The target is bacterial ATP synthase epsilon chain: MKLSLHILTPDKEVLKEEVDEVLVPTVNGELGILPNHVSLLTQIQPGELITINSGKRNSYAITGGYLEVNNNQVNVLGDYAIRSEDIEISKAEEAKKKAEAMMKDKESVENFAEIEAQLRRSLLELKVAQRRRRPQ

The starting antibody Fv, with VH and VL each numbered sequentially: VH: QITLKESGPTLVKPTQTLTLTCTFSGFSLSTFRLGVSWIRQPPGKALEWLASITDTDFKLNNPSLKSRLTVTKDTSKNQVVLTMTNMDPVDTATYYCARIAIDRDGVPALDIWGQGTLVTVSS VL: DIQMTQSPSSLSTSVGDRVTITCRASQDINNAFAWYQQKPGKAPKLLIYAADKLESGVASRFSGSGSGTDFTFTISSLQPEDVATYFCQQSLGGYFTFGQGTKLEIK

Here is the predicted structure of the unmutated complex.
């Protein structure tokens, strides 16, 4: 028995697959979802989402949003999501530096929340990508 | 302009099934991070949430009402329908539908409400 | 089953006064929390969502704070049009529970 997993953002569907298990970073810690999980809607904490299918693990950086679970359907509705192998480390480092510079410039006060969100996204991408570069 | 309006019977006999329709305009349940909830309020008492349905067809029912509740949507008609079985005089209340908007952090809120419809359950 | 306990159940005060209403959740709900205003004969109106975020079009004299189990709603300077019942609401897991309400009156 498998879960039907959709990872969605406003711009696109990042993933649509059947999987055995999903590990989701929630505000109350990592939530492991197996078939026949109780129905819920909960907040996602920025972090690493992991899928497990036939023993194969795949990893995604998710910046926030929420999770819907019902009848073995799992919808991850995020602001931003990317597969770990698709993260370009040099671009994530550049985006981090740009956001840090903009936060130091007080002329950007009106956009502070968006700049802060951009910085947190870049930090998460670098963390997830660095785990991938440091295999066992 | 965003509006929601409840329609259905205003008088129901005990044991009968109540069916209420929420018709809305100014938004669609094909739009990301939206939904509709049903809430009721007995006269002079607190609000009680009944059921929700979202743009992805995700559904939740209030567990205290067990299997009495069914919520469905027709996105093409901008309608959400609540069915509540085995009505009893204690179910007399104003029934509201309200839009769910889910913010960036995944916190739902009921941002736009219908005017409500009073449903009286009596023999 | 998450219960919300509001305090006080009623409050009478003067125009211009600072009003504080509190709400306690029976368990940690993080910021899955909102405040609503309901005037007699009307549907509720969302004022504050995610515990501390002001809804668009809502006057800046309204504010919310708190996280976890303890939440506070404040009107910085009470106006005549603020006579209403105020409700807190938790939304953890997508399951909504409302407080019993606080009836606010002007002396």
């Amino acid at each position: 028995m498998k879960l039907s997993l959709h990872i969605l953002t406003p711009d696109k569907e990042v993933l649509k697959e059947e999987v055995d298990e999903v590990l989701v970073p929630t505000v109350n810690g990592e939530l492991g979802i197996l078939p026949n999980h109780v129905s819920l809607l909960t907040q996602i904490q920025p972090g690493e989402l992991i899928t497990i299918n036939s023993g194969k693990r795949n990893s995604y950086a998710i910046t926030g949003g929420y999770l819907e679970v019902n009848n073995n359907q799992v919808n991850v509705l995020g602001d931003y999501a990317i597969r770990s192998e698709d993260i370009e480390i040099s671009k994530a480092e550049e985006a981090k530096k740009k956001a840090e510079a903009m936060m130091k410039d007080k002329e950007s006060v009106e956009n502070f929340a968006e700049i802060e969100a951009q910085l947190r996204r870049s930090l998460l991408e670098l963390k997830v990508a660095q785990r991938r570069r440091r295999p066992q | 302009q965003i509006t929601l309006k409840e329609s259905g019977p205003t008088l129901v006999k005990p044991t009968q099934t109540l069916t209420l329709t929420c018709t809305f305009s100014g938004f669609s349940l094909s739009t990301f991070r939206l939904g509709v909830s049903w809430i009721r309020q007995p006269p002079g008492k607190a609000l009680e949430w009944l059921a929700s349905i979202t743009d992805t067809d995700f559904k939740l029912n209030n567990p205290s009402l067990k299997s009495r509740l069914t919520v469905t949507k027709d996105t093409s008609k901008n309608q959400v329908v609540l069915t509540m079985t085995n009505m009893d005089p204690v179910d007399t209340a104003t029934y509201y539908c309200a839009r769910i908007a889910i913010d960036r952090d995944g916190v739902p809120a009921l941002d736009i409400w219908g005017q409500g419809t009073l449903v009286t359950v009596s023999s | 089953d998450i219960q919300m306990t509001q305090s006080p159940s009623s409050l009478s005060t003067s125009v211009g006064d600072r009003v504080t209403i509190t709400c306690r959740a029976s368990q940690d709900i993080n910021n899955a929390f909102a405040w609503y205003q309901q005037k007699p004969g009307k549907a509720p109106k969302l004022l504050i969502y995610a515990a501390d975020k002001l809804e668009s079009g809502v006057a800046s004299r309204f504010s919310g704070s708190g996280s976890g189990t303890d939440f506070t709603f404040t009107i910085s300077s009470l106006q005549p049009e603020d006579v209403a019942t105020y409700f807190c609401q938790q939304s953890l897991g997508g399951y909504f529970t409302f407080g019993q309400g606080t009836k606010l009156e002007i002396k």

All structures and binding outcomes here are computed predictions, not measurements.

## Mutant 1

What happens with VH Asp105Ile / VL Tyr95Phe, in CDR-H3 and CDR-L3?

Prediction: The pair ranks worse, so the starting sequence remains the working design. VH Asp105 hydrogen-bonds through its backbone to target Gln43, and VL Tyr95 bonds to the backbone of target Ser39. The nonpolar replacements only graze these residues, apparently without making up for the lost bonds.

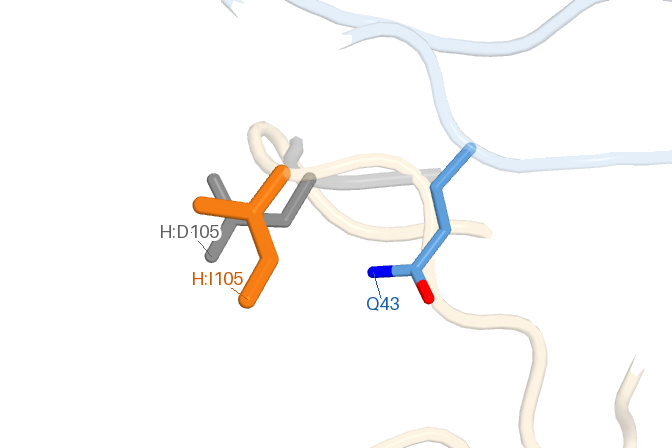
VH Asp105Ile near target Gln43, with the old side chain gray, the new one orange and the target blue. Only one of the repeated predictions is pictured each time, with dashes for its possible hydrogen bonds; the text follows the consensus of the predictions, so the two can differ.

## Mutant 2

How does VH Ile102Phe / VL Asn30Tyr fare, in CDR-H3 and CDR-L1?

Prediction: It ranks better and becomes the working design. VH Phe102 keeps isoleucine's contact with target Tyr66 and also reaches Leu41, a hydrophobic pairing that suits an aromatic ring. VL Tyr30 rests against target Val27 and hydrogen-bonds to Asn28, whereas asparagine hardly meets the target. Either mutation may contribute.

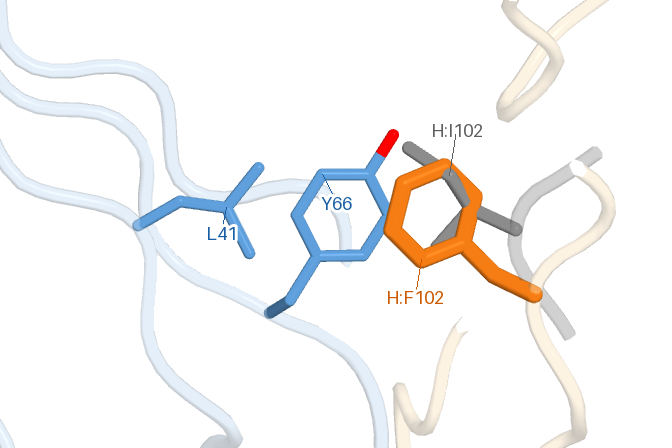
VH Ile102Phe with target Leu41 and Tyr66.

## Mutant 3

What about VH Arg104Tyr / VL Gly93Leu, in CDR-H3 and CDR-L3?

Prediction: This mutant ranks far worse and is dropped. VH Arg104 forms salt bridges with target Asp79 and Glu114 and a backbone hydrogen bond with Gly65; tyrosine merely lies against Asp79. These losses probably outweigh the contacts VL Leu93 makes with target Leu40 and Leu41.

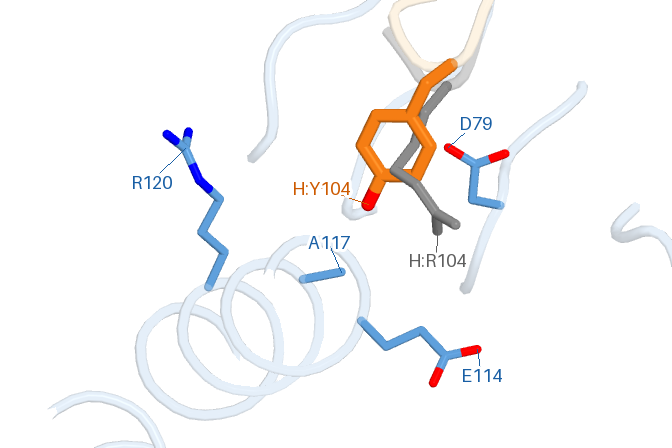
VH Arg104Tyr with target Asp79, Glu114, Ala117 and Arg120.

## Mutant 4

Does removing a CDR-H3 charge with VH Asp103Ser matter?

Prediction: The ranking is essentially unchanged, and the working design keeps aspartate. Neither side chain holds a steady contact with the target, and contacts elsewhere are both gained and lost.

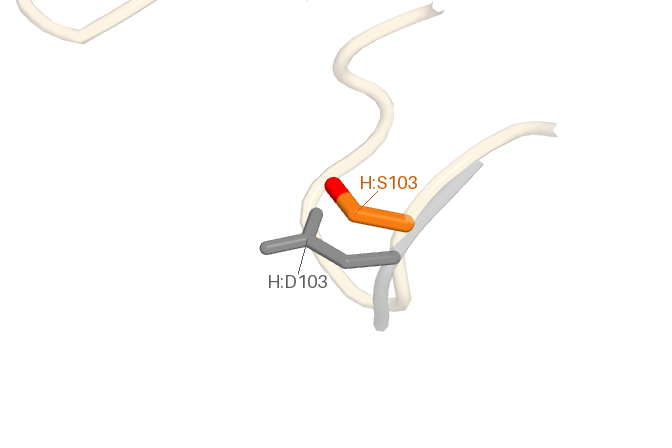
VH Asp103Ser, with no target residue close enough to show.

## Mutant 5

What does VL Tyr95Ile do in CDR-L3?

Prediction: It is predicted to stabilize the complex and is carried forward. Tyrosine by now only brushes target Ser39, and isoleucine has no lasting contact, so local contacts do not explain the gain. The effect may be indirect, since VH Arg33 regains a hydrogen bond to the backbone of target Leu77.

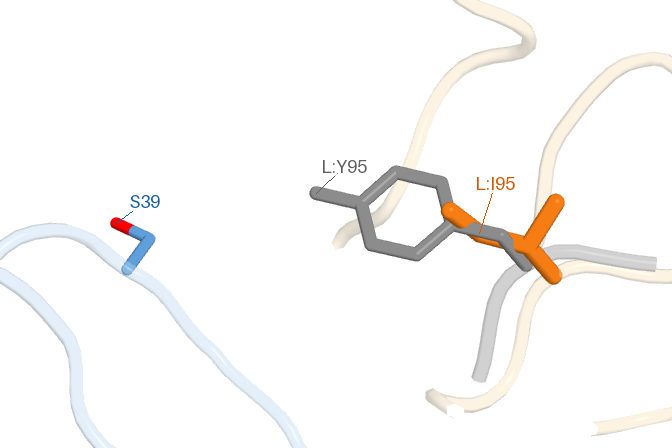
VL Tyr95Ile near target Ser39.

## Mutant 6

How does CDR-H3 respond to VH Phe102Tyr / Arg104Ala?

Prediction: The mutant ranks far worse and is set aside. It cannot be placed reliably on the target, so its contacts are unknown. Alanine cannot form arginine's salt bridges, and tyrosine's hydroxyl may be awkward beside target Leu41.

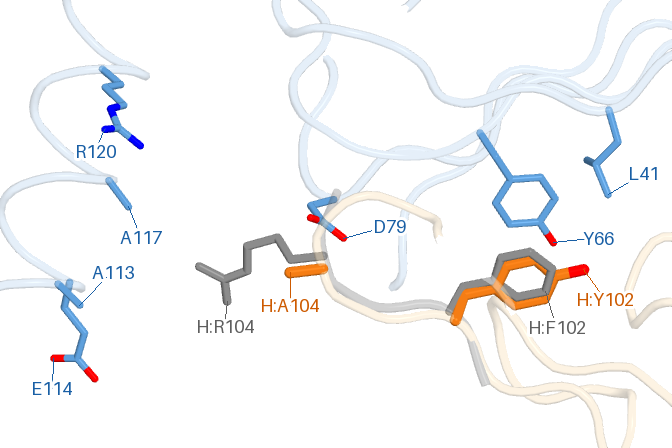
VH Phe102Tyr / Arg104Ala with target residues including Leu41, Tyr66, Asp79 and Glu114.

## Mutant 7

What if VH Phe102Ile restores the original residue?

Prediction: The reversal is predicted to destabilize the complex greatly, so phenylalanine stays. Isoleucine still meets target Tyr66 but loses Leu41. This single mutation isolates the value of VH Phe102, whose ring probably matters because it spans both strand residues.

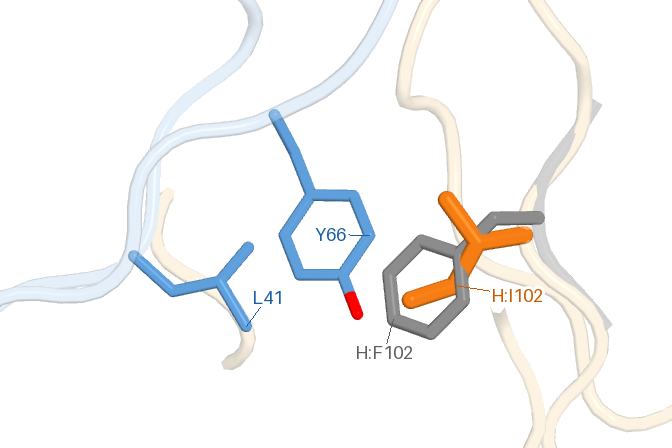
VH Phe102Ile with target Leu41 and Tyr66.

## Mutant 8

What follows from VH Arg33Tyr, in CDR-H1?

Prediction: It ranks far worse, and arginine is retained. Both side chains lie against target Tyr66 and Leu77. Tyrosine adds Pro10 and trades a hydrogen bond to the Leu77 backbone for bonds to the Gly78 and Asp79 backbones. These contacts do not explain the drop, though losing a positive charge near target Asp79 might.

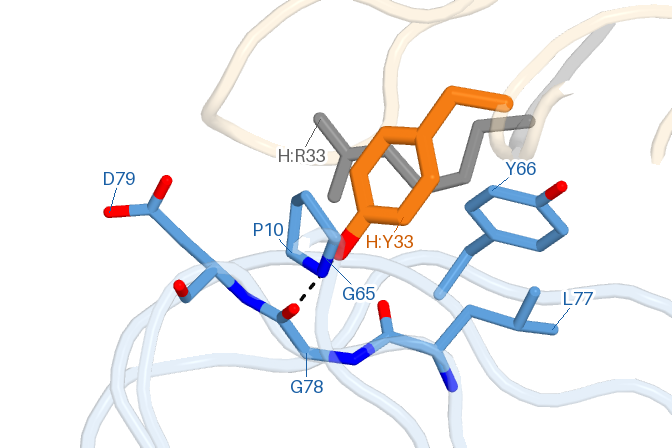
VH Arg33Tyr with target Pro10, Gly65, Tyr66, Leu77, Gly78 and Asp79.

## Mutant 9

What comes of VH Phe102Trp / Gly106Tyr, both in CDR-H3?

Prediction: Strong destabilization is expected, and neither mutation is kept. No dependable binding arrangement emerges. VH Gly106 skims target Gln43, Gly65 and Tyr66, so a ring there may crowd the loop, while tryptophan may be too large for phenylalanine's place.

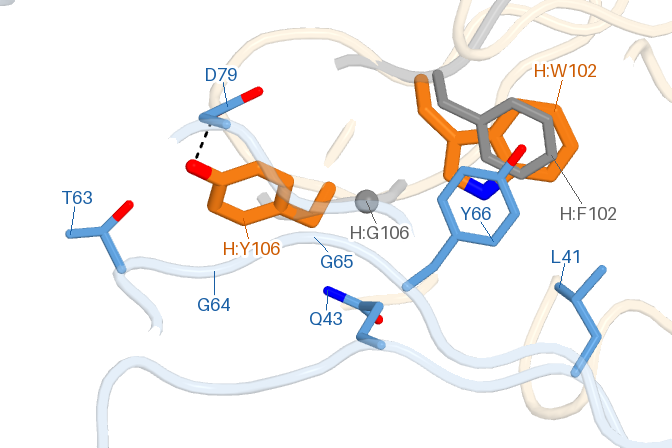
VH Phe102Trp / Gly106Tyr with target residues including Leu41, Gln43, Gly65 and Tyr66.

## Mutant 10

How do the two amides of VH Thr56Asn / Gly106Gln fare?

Prediction: They rank far worse and are discarded. In CDR-H2, VH Thr56 hydrogen-bonds to target Glu68 and contacts Leu77. The mutant's placement is uncertain, but asparagine might disturb those contacts, or glutamine might not fit where glycine does.

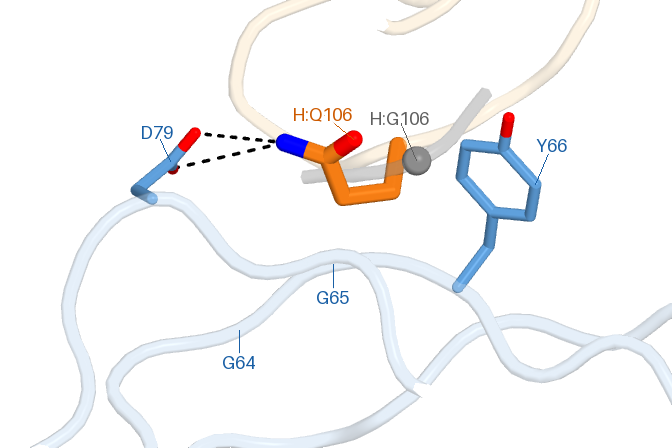
VH Gly106Gln with target Gly64, Gly65, Tyr66 and Asp79.

## Mutant 11

What is the effect of VH Asp55His / Asp103Ser, in CDR-H2 and CDR-H3?

Prediction: The pair is predicted to stabilize the complex and joins the working design. VH Asp55 grazes target Tyr66, histidine grazes Leu77 as well, and VH 103 still has no steady partner. Because Asp103Ser alone was neutral earlier, histidine is the likelier contributor. Such light contacts explain little, but removing negative charge near target Glu68 may help.

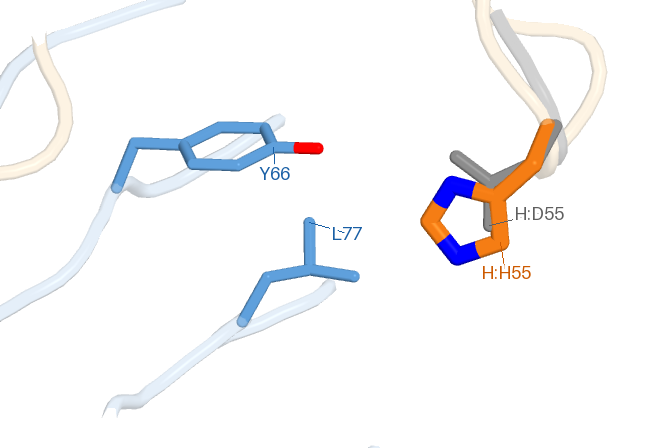
VH Asp55His with target Tyr66 and Leu77.

## Mutant 12

Where does VH Arg104His / Gly106Tyr rank?

Prediction: It ranks far worse than the working design, which stands. VH Tyr106 settles against target Gly64, Gly65 and Tyr66 and hydrogen-bonds to Asp79, engaging more than glycine does. However, VH His104 keeps none of arginine's contacts, and the missing salt bridges plausibly dominate.

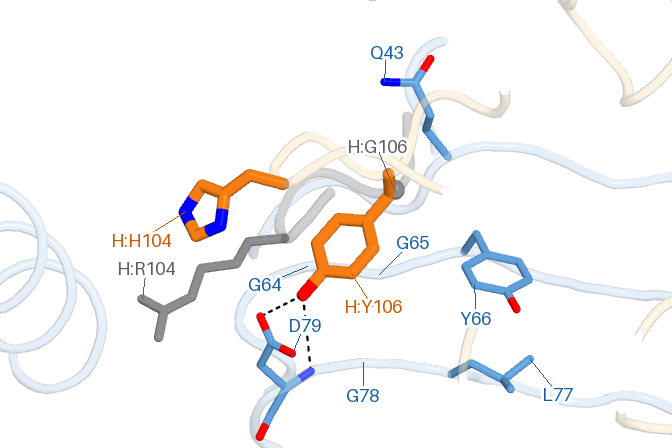
VH Arg104His / Gly106Tyr with target residues including Gly64, Gly65, Tyr66 and Asp79.

## Mutant 13

Does VL Ile29Val, in CDR-L1, make a difference?

Prediction: It ranks about the same and is not adopted. Neither residue steadily engages the target, which fits a neutral result for trimming one carbon.

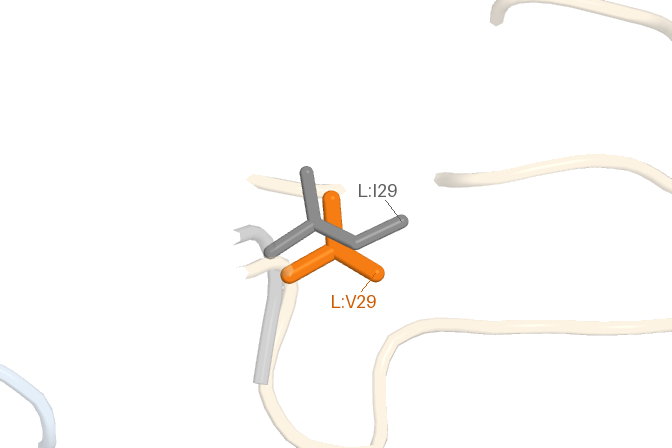
VL Ile29Val, with no target residue near enough to draw.

## Mutant 14

What happens with VH Phe102Leu / VL Ile95Pro?

Prediction: The pair is predicted to destabilize the complex severely and is left behind. Its position on the target is unresolved. Leucine may fail to span target Leu41 and Tyr66, and proline could distort CDR-L3 even though the isoleucine it replaces has no steady target contact.

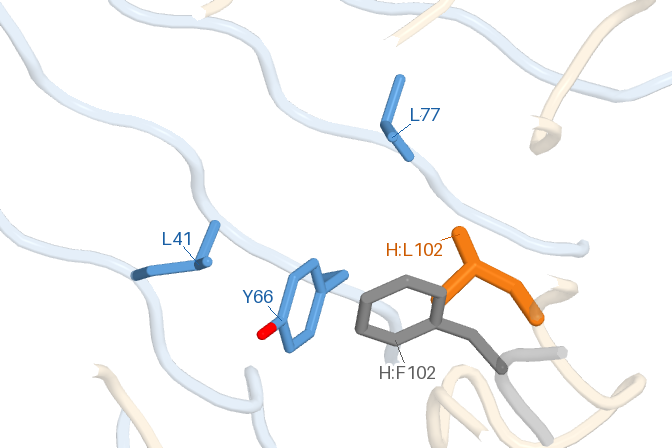
VH Phe102Leu with target Leu41, Tyr66 and Leu77.

## Mutant 15

How does VH Phe32Gln / Phe102Val compare?

Prediction: It ranks far worse, so both rings stay. In CDR-H1, VH Phe32 nestles among target Leu8, Thr9, Pro10 and Leu77, whereas glutamine offers only a hydrogen bond to the Thr9 backbone. VH Val102 keeps target Tyr66 but misses Leu41, and VH Arg104 loses its bond to target Gly65. Reduced hydrophobic contact is a likely cause.

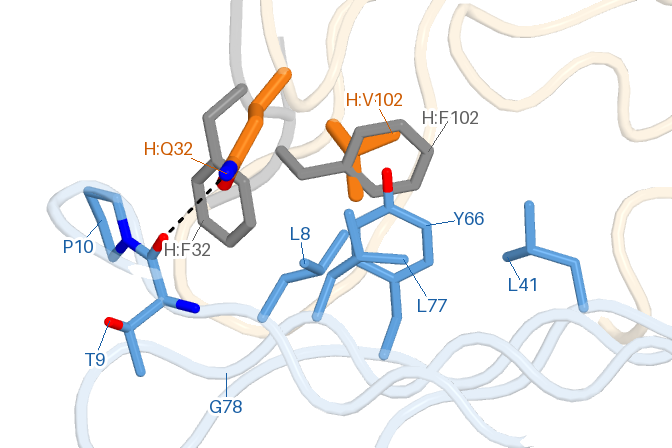
VH Phe32Gln / Phe102Val with target residues including Leu8, Thr9, Pro10, Leu41, Tyr66 and Leu77.

## Mutant 16

What does VH Phe102Asn / Gly106Lys do?

Prediction: It is predicted to destabilize the complex greatly and is not kept. No trustworthy bound structure results. Asparagine seems a poor substitute for a ring against target Leu41 and Tyr66, and lysine may crowd the space around glycine.

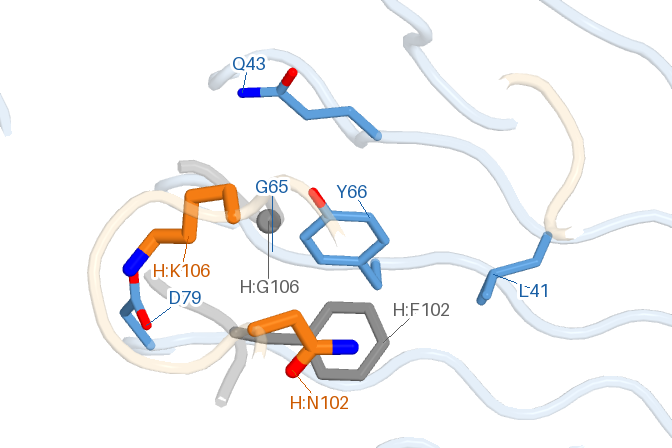
VH Phe102Asn / Gly106Lys with target Leu41, Gln43, Gly65, Tyr66 and Asp79.

## What the predictions favor

The best design carries VH Asp55His / Ile102Phe / Asp103Ser and VL Asn30Tyr / Tyr95Ile. It ranks far better than the start, and its interface is modelled with confidence.

Its sequence: VH: QITLKESGPTLVKPTQTLTLTCTFSGFSLSTFRLGVSWIRQPPGKALEWLASITHTDFKLNNPSLKSRLTVTKDTSKNQVVLTMTNMDPVDTATYYCARIAFSRDGVPALDIWGQGTLVTVSS VL: DIQMTQSPSSLSTSVGDRVTITCRASQDIYNAFAWYQQKPGKAPKLLIYAADKLESGVASRFSGSGSGTDFTFTISSLQPEDVATYFCQQSLGGIFTFGQGTKLEIK

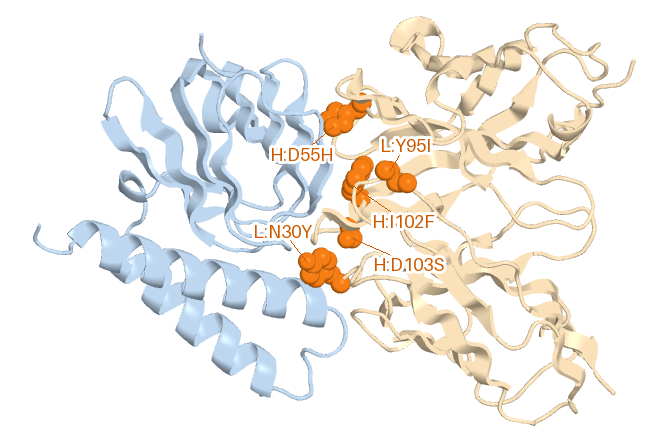
The whole final complex, with the target pale blue, the binder pale orange and side chains that differ from the start as orange spheres.

The predictions favor aromatic rings on the target's hydrophobic strand surfaces. The clearest case is VH Phe102, across target Leu41 and Tyr66. VH Phe32 covers the patch around target Pro10 and Leu77, and VH Phe58, never mutated, covers target Leu40 and Leu41. VL Tyr30 adds a ring and a hydrogen bond at target Val27 and Asn28.

They also favor positive charge facing the target's acids: VH Arg33 near target Asp79, and VH Arg104 bridging target Asp79 and Glu114. Target Glu68 takes hydrogen bonds from the small hydroxyl side chains of VH Thr54 and Thr56, and histidine appears preferable to aspartate at neighbouring VH 55. At VL 95, isoleucine is favored over tyrosine despite having no steady contact.

The predictions argue against replacing either arginine or VH Phe102, and suggest caution with a polar residue at VH 32. Glycine is the safer choice at VH 106, although its replacements were tested only alongside other mutations. Extra contacts alone do not ensure stronger predicted binding, especially when they come at the cost of an arginine facing this acidic surface.